Target, prefoldin subunit 3 from the willistoni subgroup: MFAFIEKIEKPPLLKHQKSYGNIEESKFINNIETYVNRSEFGKNIDNVMRLENAKYAKYGQLAMQLEHNYTNQTIRIETAKSNLQLVRKFMEDKTEFEAKFQPAIGVFTTVIVPPLEKVNLLVGSNVFMEFELKDAEKHLIGQIKDLVQQLKAYEHDVEYLREMMVITELNISRLYKYGQDQQKKRQKQGSR

Starting binder, a nanobody (VHH): QVQLQESGGGLVQAGGSLRLSCAASGSILNFNGMGWYRQAPGKQREFVAISLGGGINYAGSVKGRFTISRDNAKNTVYLQMNSLEPEDTAVYYCNVYFLLTKYWGQGTQVTVSA

Co-folded model of the target and the binder:
């Protein structure tokens, strides 16, 4: 029924691209002392710490946002799959069926629906289009392909963000240790 | 829960080599990263090396002498330590990251004699 979904690949990344959302890469700080003494930080460890902590917080916010988007995407995919199943059911089973119709509040009627040749599908924000059943199937297959492809892009970027947060946390902890060591040296020199 | 078991520590002369191993077991085994820290007597625990999906990073003091590697099929991380110096003497701790939570091993003693 949905075997084509297993064949869907994530979108290609450009050669220099590490994330689909163009997420800033966190670089491991090889030498803390050299890094802190760079002129762009004013040779001030507190500035370096503040910037690295802000980066960590930003990655966390992005990860939460992408996880939310991922969850919403899975719901859209399941809805589209259910819609495709129904369209295929109508294509296979050309029989009339009963449905309940509510022409007014508190009033229901049973209607006989003849075998369907067309359906209306949501194609935009509150926009519906009428499709022949075969065209509806083709549309839903294409919609599922696009949704799954984007889902895989979200999954990639969430994993990328988690790795960037690990690198950033390592940088923060090493900066903190360096700062503590420098404070101890100044205290010994100054208070004697 | 995650259990980490380090092995391979011991006593070695300066210039020698040791290979540390850390096997992970338990209900969580799809780690974001696996790595090594060490703590010398009277000092804070310090970073040594980490293996992430996107690459490997070393502390400056061990780069070129230590090599981290990872066997995902065995959920095991290794640390090959070459050209050991007395200042490498420490308890070496394995760690893993799962969803940004750190898990630690019990540590293995490495002693490098002059």
């Amino acid at each position: 029924m949905f075997a084509f979904i297993e064949k869907i690949e994530k979108p290609p990344l450009l050669k220099h691209q590490k994330s689909y959302g163009n997420i800033e890469e966190s670089k491991f700080i090889n030498n803390i002392e050299t890094y802190v003494n760079r002129s762009e930080f004013g040779k001030n460890i507190d500035n370096v710490m503040r910037l690295e902590n802000a980066k960590y917080a930003k990655y966390g916010q992005l990860a939460m946002q992408l996880e939310h988007n991922y969850t919403n995407q899975t719901i859209r995919i399941e809805t589209a799959k259910s819609n495709l199943q129904l369209v295929r059911k109508f294509m296979e089973d050309k029989t009339e069926f009963e449905a309940k119709f509510q022409p007014a509040i508190g009033v229901f009627t049973t209607v006989i629906v003849p075998p369907l040749e067309k359906v209306n599908l949501l194609v935009g924000s509150n926009v519906f289009m009428e499709f022949e059943l075969k065209d509806a199937e083709k549309h839903l297959i294409g919609q599922i392909k696009d949704l799954v492809q984007q889902l895989k892009a979200y999954e990639h970027d969430v994993e990328y963000l988690r790795e960037m947060m690990v690198i950033t946390e390592l940088n923060i902890s090493r900066l903190y240790k360096y700062g503590q060591d420098q404070q101890k040296k100044r205290q010994k020199q100054g208070s004697r | 829960q995650v259990q980490l078991q380090e092995s391979g520590g011991g006593l070695v002369q300066a210039g020698g080599s040791l290979r540390l191993s850390c096997a992970a077991s338990g209900s969580i085994l799809n780690f974001n990263g696996m790595g090594w820290y060490r703590q010398a007597p009277g000092k804070q625990r310090e970073f040594v090396a980490i293996s992430l999906g996107g690459g490997i990073n070393y502390a400056g003091s061990v780069k070129g002498r230590f090599t981290i590697s990872r066997d995902n099929a065995k959920n095991t991380v290794y640390l090959q330590m070459n050209s050991l110096e007395p200042e490498d003497t420490a308890v070496y701790y394995c760690n893993v990251y799962f969803l940004l939570t750190k898990y630690w091993g019990q540590g293995t003693q490495v002693t490098v004699s002059a």

The site lies mainly along a helical stretch of the target, where hydrophobic Met165, Val166, Ile167 and Leu170 sit among charged Arg162, Glu163, Glu169, Arg174 and Lys177. A target loop contributes Phe28. Residues are numbered sequentially along each chain, with no antibody numbering scheme. All structures and outcomes here come from computation, not from an assay.

At the start, the binder's CDR2 lays Ile50 against target Leu170, Leu52 against Val166 and Ile167, and Asn57 against Phe28, while the backbone of Gly53 and Gly54 hydrogen-bonds to target Glu163. In CDR3, Tyr97 meets target Val166, Leu100 meets Met165, and Lys102 forms a salt bridge with Glu169. From the framework, Phe47 rests on target Phe28, Leu170 and Arg174, and Gln44 on Lys177. Each design is made from the best sequence so far, called the parent sequence, and compared with it.

The first design pairs N32F with Y97R, and here predicted binding falls. In the parent sequence, Asn32 in CDR1 only grazes target Arg162, and Tyr97 in CDR3 lies against target Val166. The variant cannot be placed reliably on the target, so its contacts are unknown and neither substitution can be blamed alone. The starting sequence stays.

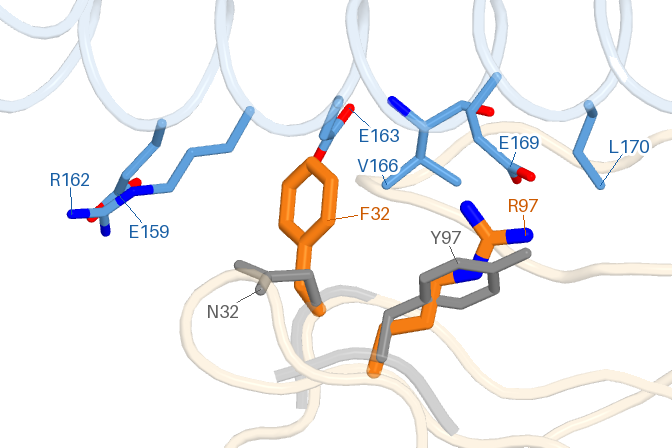
N32F and Y97R overlaid on the parent's pose near target Arg162, Val166 and Glu169, with old side chains gray, new ones orange and target residues blue. Here and below, any dashes link polar atoms that lie close in one sampled model; the text counts only contacts that most of the models share.

N57Y with Y97D appears strongly detrimental to predicted binding. The binder's Asn57 and Tyr97 normally meet target Phe28 and Val166, respectively, and the variant has no dependable bound arrangement. Aspartate may be a poor neighbor for the target's hydrophobic Val166 and acidic Glu169, although the pairing leaves this unproven. Both substitutions are dropped.

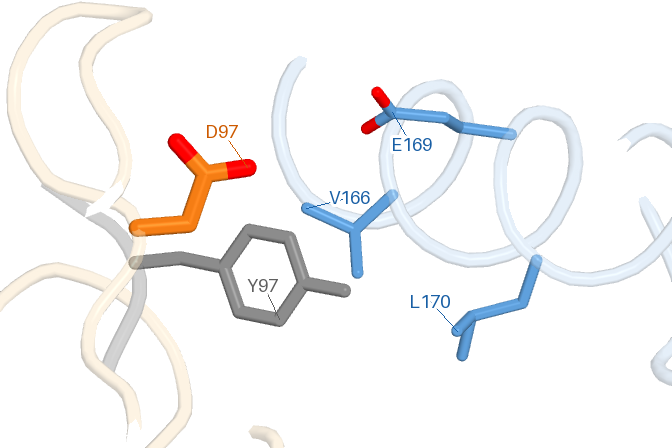
Y97D beside target Val166, Glu169 and Leu170.

For L100F alone, the prediction is weaker binding than the parent sequence. Leu100 in CDR3 sits against target Met165, and phenylalanine keeps the hydrophobic character in a larger, flatter shape. The resulting complex is too uncertain for contacts to explain the loss, and leucine remains.

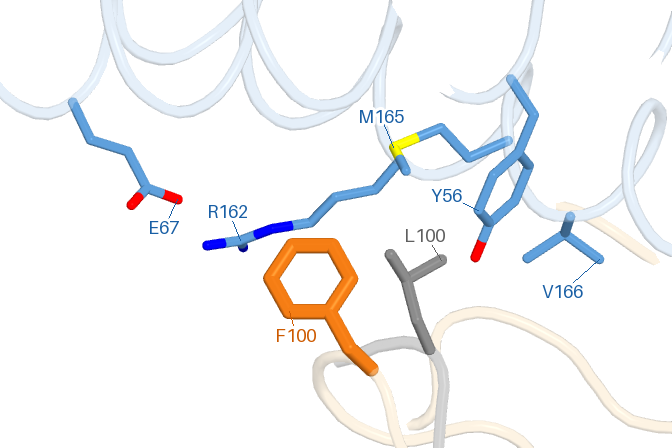
L100F overlaid on the parent's pose, with target Glu67, Arg162, Met165 and Val166.

Swapped into the parent sequence, N57V leaves predicted binding about the same. Valine leans on target Phe28 as asparagine does, while elsewhere binder Phe47 loses target Arg174 and binder Ile50 loses target Leu170. A small nonpolar side chain at this CDR2 position seems to offer no net gain, and it is not adopted.

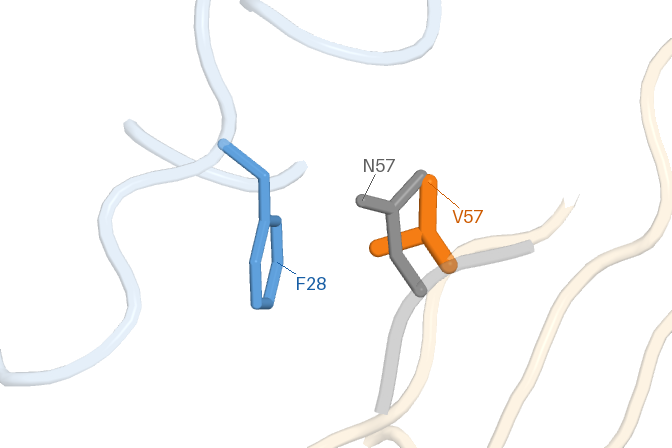
N57V next to target Phe28.

Here N32F and N57F together raise predicted binding. Where Asn32 only brushes target Arg162, the binder's Phe32 lies across Glu159, Arg162, Glu163 and Val166. Binder Phe57 keeps the contact with target Phe28 and extends to Ile167, although binder Phe47 loses target Arg174.

The rings probably help by covering more surface than the small amides can. Even charged residues offer such surface, because arginine and glutamate carry their charges on hydrocarbon stems. The credit belongs to the pair, and both substitutions enter the parent sequence.

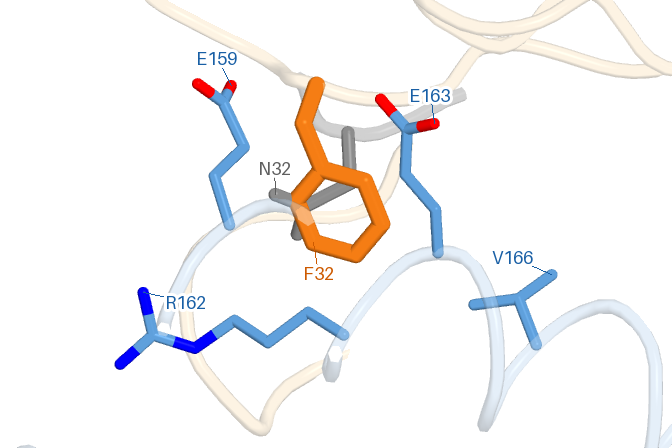
N32F among target Glu159, Arg162, Glu163 and Val166.

G54H with K102H appears highly detrimental to modelled binding. In the parent sequence, the Gly54 backbone hydrogen-bonds to target Glu163 and Lys102 pairs with target Glu169. The variant gives no trustworthy complex. Histidine could restrict a backbone that glycine leaves flexible, and, being mostly neutral, it is a poor stand-in for lysine's charge. Either could matter, and neither substitution is kept.

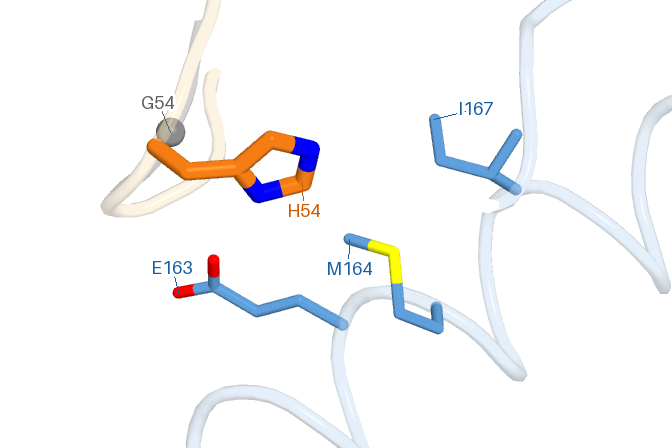
G54H with target Glu163, Met164 and Ile167.

For L52M with G53L, the computed call is greatly weakened binding. These CDR2 neighbors do different jobs: Leu52 covers target Val166 and Ile167, while the Gly53 backbone bonds to target Glu163. The variant's position on the target is unresolved, so it is only an inference that added bulk disturbs this close approach. The parent sequence stands.

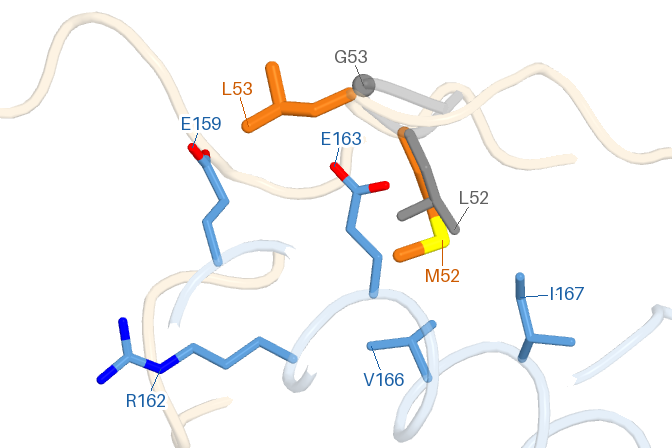
L52M and G53L overlaid on the parent's pose, near target Glu163, Val166 and Ile167.

Introduced into the parent sequence, Y58E is predicted to impair binding. Tyrosine and glutamate at this CDR2 position both make only marginal contact with target Phe28. The substitution trades a ring for a negative charge, but the contacts do not show why that hurts. Tyrosine is retained.

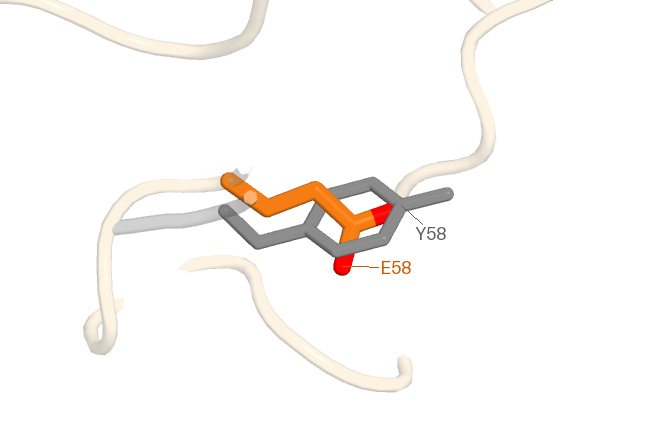
Y58E, with no target residue close enough to be drawn.

Here Y97V with L99I sharply lowers predicted binding. In the parent's CDR3, Tyr97 rests on target Val166 and Leu99 on target Arg162. Both replacements are hydrophobic, but they branch close to the backbone, and valine is much shorter than tyrosine. Altered reach or loop shape may be responsible, though there is no credible complex to inspect. The pair is set aside.

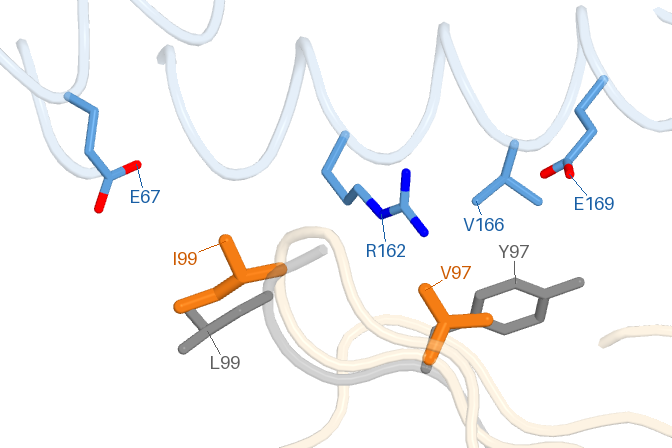
Y97V and L99I with target Glu67, Arg162, Val166 and Glu169.

Y58W appears severely detrimental to predicted binding. Tryptophan, like tyrosine, merely skims target Phe28, so direct contacts again give no explanation. Since both an acid and a larger aromatic do worse, the binder's Tyr58 may support the nanobody's own local structure. It stays in place.

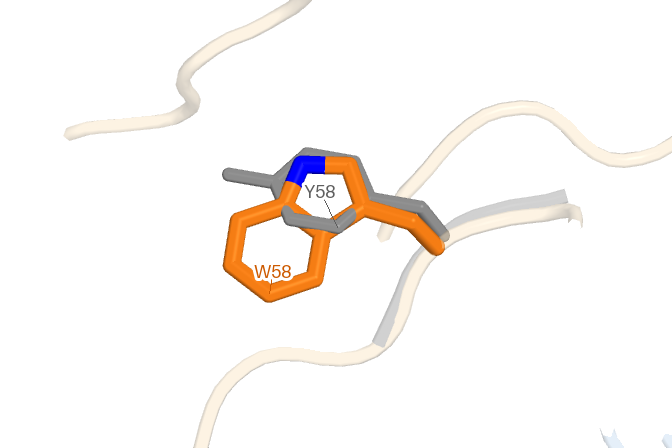
Y58W on the binder, with no target residue near enough to show.

For L100F, now in a parent sequence carrying Phe32 and Phe57, the prediction is improved binding. In this background binder Leu100 hardly reaches target Arg162, whereas Phe100 settles against Arg162, Met165 and Ala63, which lies in a separate helical segment. The ring plausibly spans a surface that leucine leaves open.

The same substitution lowers predicted binding in the starting sequence, so its value depends on the rest of the binder, perhaps through how CDR3 is seated. L100F is carried forward.

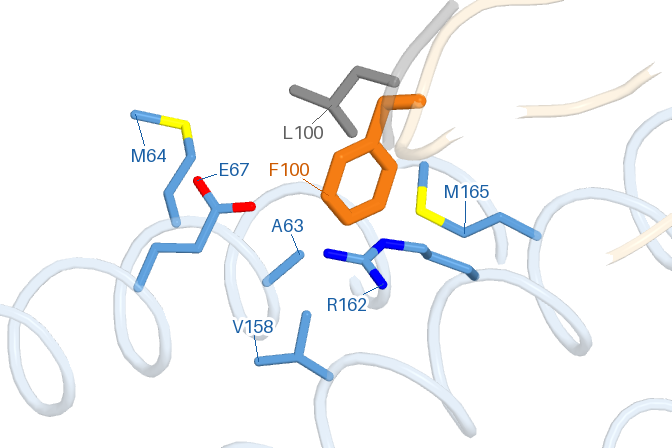
L100F among target Ala63, Val158, Arg162 and Met165.

Swapped into the new parent sequence, F57E and Y58N badly impair predicted binding. Binder Phe57 had covered target Phe28 and Ile167, with Tyr58 at the fringe of Phe28, and the variant finds no reliable placement. A carboxylate would be expected to suit that nonpolar patch poorly, but replacing Tyr58 is costly in other designs too. Both substitutions are discarded.

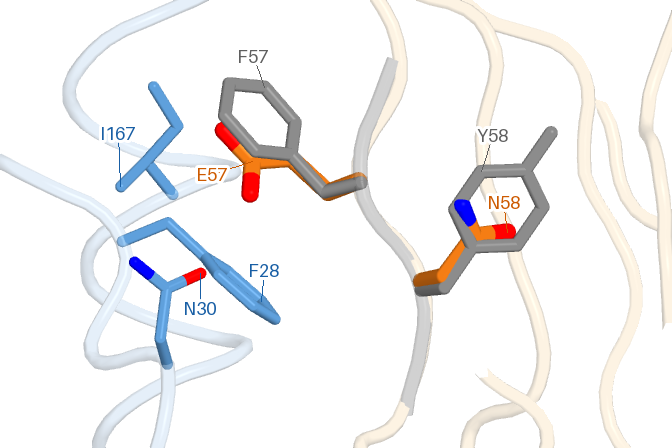
F57E and Y58N overlaid on the parent's pose, near target Phe28, Asn30 and Ile167.

Here F32Y lowers computed binding. Binder Phe32 contacts target Arg162, Glu163 and Val166, while tyrosine keeps Arg162 and Val166 but loses Glu163. The only chemical difference is a hydroxyl, which may shift the ring because it needs both room and a hydrogen-bond partner. Phenylalanine stays.

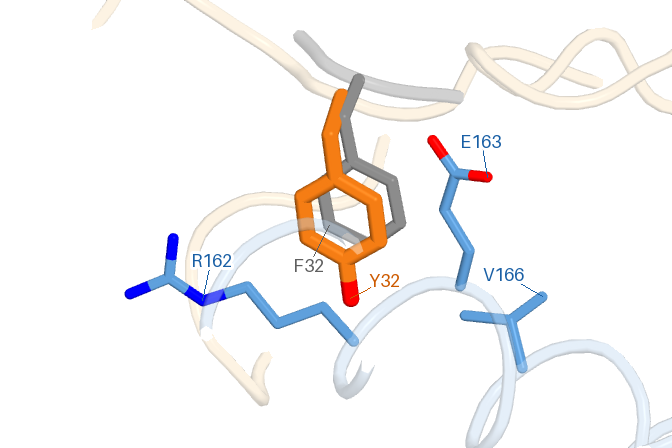
F32Y beside target Arg162, Glu163 and Val166.

F32Y combined with F100I appears very detrimental to predicted binding. Binder Tyr32 now lies on target Glu159 and Arg162, giving up Glu163 and Val166. Binder Ile100 just grazes target Arg162, where phenylalanine engages Ala63, Arg162 and Met165. The loss is larger than with F32Y alone, which suggests that the ring at position 100 matters in this background. Neither substitution is taken up.

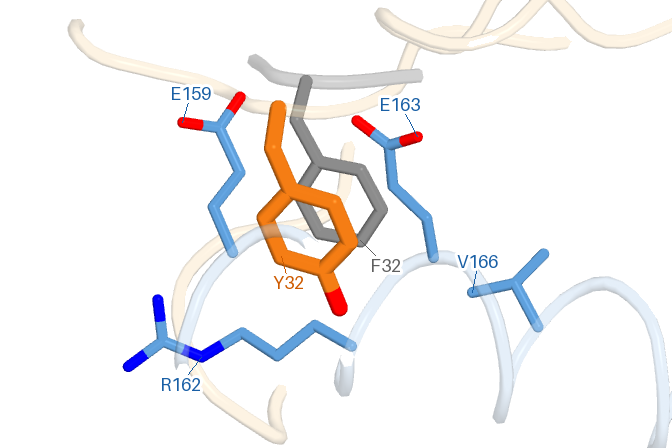
F32Y with target Glu159, Arg162, Glu163 and Val166.

For L52D with Y58W, modelled binding is far weaker than in the parent sequence. Binder Leu52 normally covers target Val166 and Ile167, and Tyr58 scarcely meets target Phe28. The variant's contacts cannot be assigned with confidence. Aspartate would bring charge to a hydrophobic patch beside acidic target Glu163, but Y58W is already very costly alone in an earlier parent, so the share due to L52D is unknown. The pair is rejected.

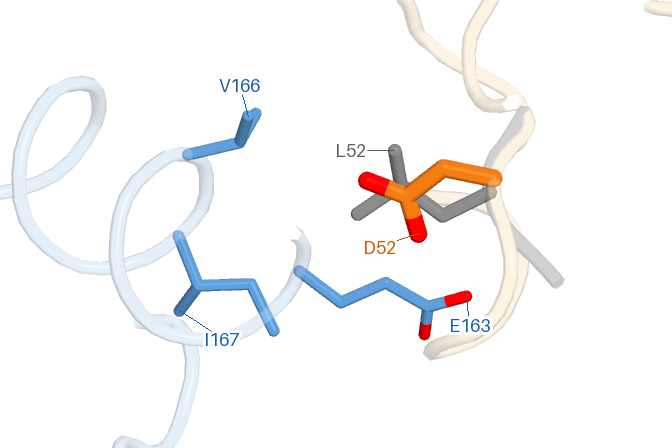
L52D overlaid on the parent's pose, with target Glu163, Val166 and Ile167.

Placed in the parent sequence, F32Y and G33S greatly impair predicted binding. Binder Tyr32 rests only on target Glu159, leaving the Arg162, Glu163 and Val166 surface that phenylalanine covers. Binder Ser33 lightly touches target Val166, where glycine has no steady contact, and binder Tyr97 gains a hydrogen bond to target Glu169. These additions apparently cannot repay the lost packing in CDR1, and the parent sequence is unchanged.

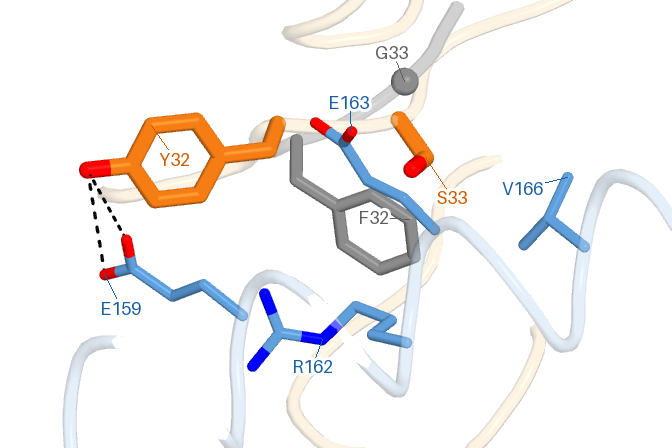
F32Y and G33S near target Glu159, Arg162, Glu163 and Val166.

Here L52I reduces predicted binding. Leucine lies on target Val166 and Ile167, whereas isoleucine lies on Glu163 and Val166, and the backbone hydrogen bonds from binder Gly53 and Gly54 to target Glu163 disappear. Moving the branch nearer the backbone probably nudges CDR2 out of position, so even an isomer can disturb its neighbors. Leucine is kept.

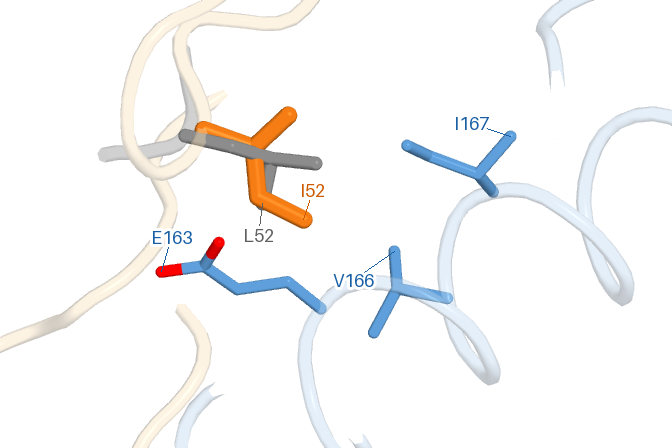
L52I beside target Glu163, Val166 and Ile167.

Y97R with T101S appears beneficial to predicted binding. Binder Arg97 preserves tyrosine's contact with target Val166 and adds a salt bridge to Glu169, although binder Ile50 loses target Leu170. Neither threonine nor serine at binder position 101 has a steady target contact.

Arginine seems well matched here, with a hydrocarbon stem for the valine and a positive tip for the glutamate. Still, an indirect effect of T101S cannot be excluded, and Y97R also belongs to an unfavorable pair in the starting background. Both substitutions are carried forward.

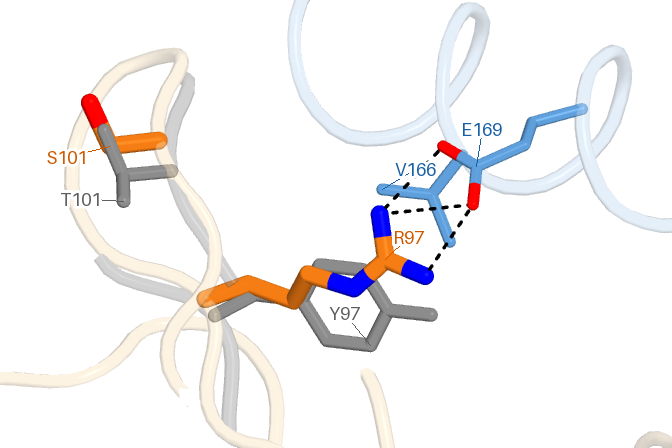
Y97R and T101S with target Val166 and Glu169.

The best design overall carries N32F, N57F, Y97R, L100F and T101S. Its interface is modelled with confidence, and its predicted binding is far better than that of the starting nanobody.

Its sequence: QVQLQESGGGLVQAGGSLRLSCAASGSILNFFGMGWYRQAPGKQREFVAISLGGGIFYAGSVKGRFTISRDNAKNTVYLQMNSLEPEDTAVYYCNVRFLFSKYWGQGTQVTVSA

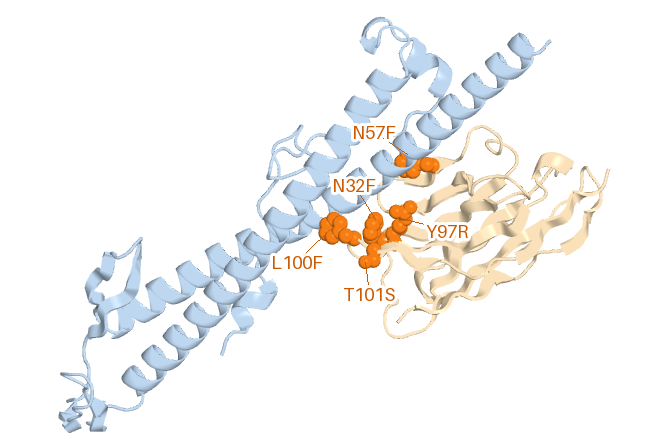
The whole final complex, with the target pale blue, the binder pale orange and the side chains that differ from the start as orange spheres.

Against this target, the predictions favor a binder that covers the helical surface around Val166 with hydrophobic side chains and satisfies the acids beside it. Phenylalanine is the preferred residue among those tried at binder position 32, over target Arg162, Glu163 and Val166, and at position 57, over target Phe28 and Ile167. With those rings present, it is also favored at position 100, where it finally reaches target Ala63, Val158, Arg162 and Met165.

In CDR2, the favored arrangement keeps Leu52 on target Glu163, Val166 and Ile167, followed by Gly53 and Gly54, whose backbone bonds to Glu163. In CDR3, it has long, positive side chains, Arg97 and Lys102, facing target Glu169. The framework completes the modelled interface with Phe47 on target Phe28 and Leu170 and a salt bridge from Glu46 to target Lys177, though no design tests these positions.

The predictions argue against tyrosine at binder position 32, isoleucine at 52, and glutamate or tryptophan in place of Tyr58, despite that residue's slight contact. They also disfavor designs that put acids at 52, 57 or 97, replace Gly53, Gly54 or Lys102, or combine Val97 with Ile99, although that evidence comes only from paired substitutions. Chemical similarity is no guarantee of a tolerated change at this site, and a substitution disfavored in one parent sequence can be worth trying again once the surrounding interface has changed.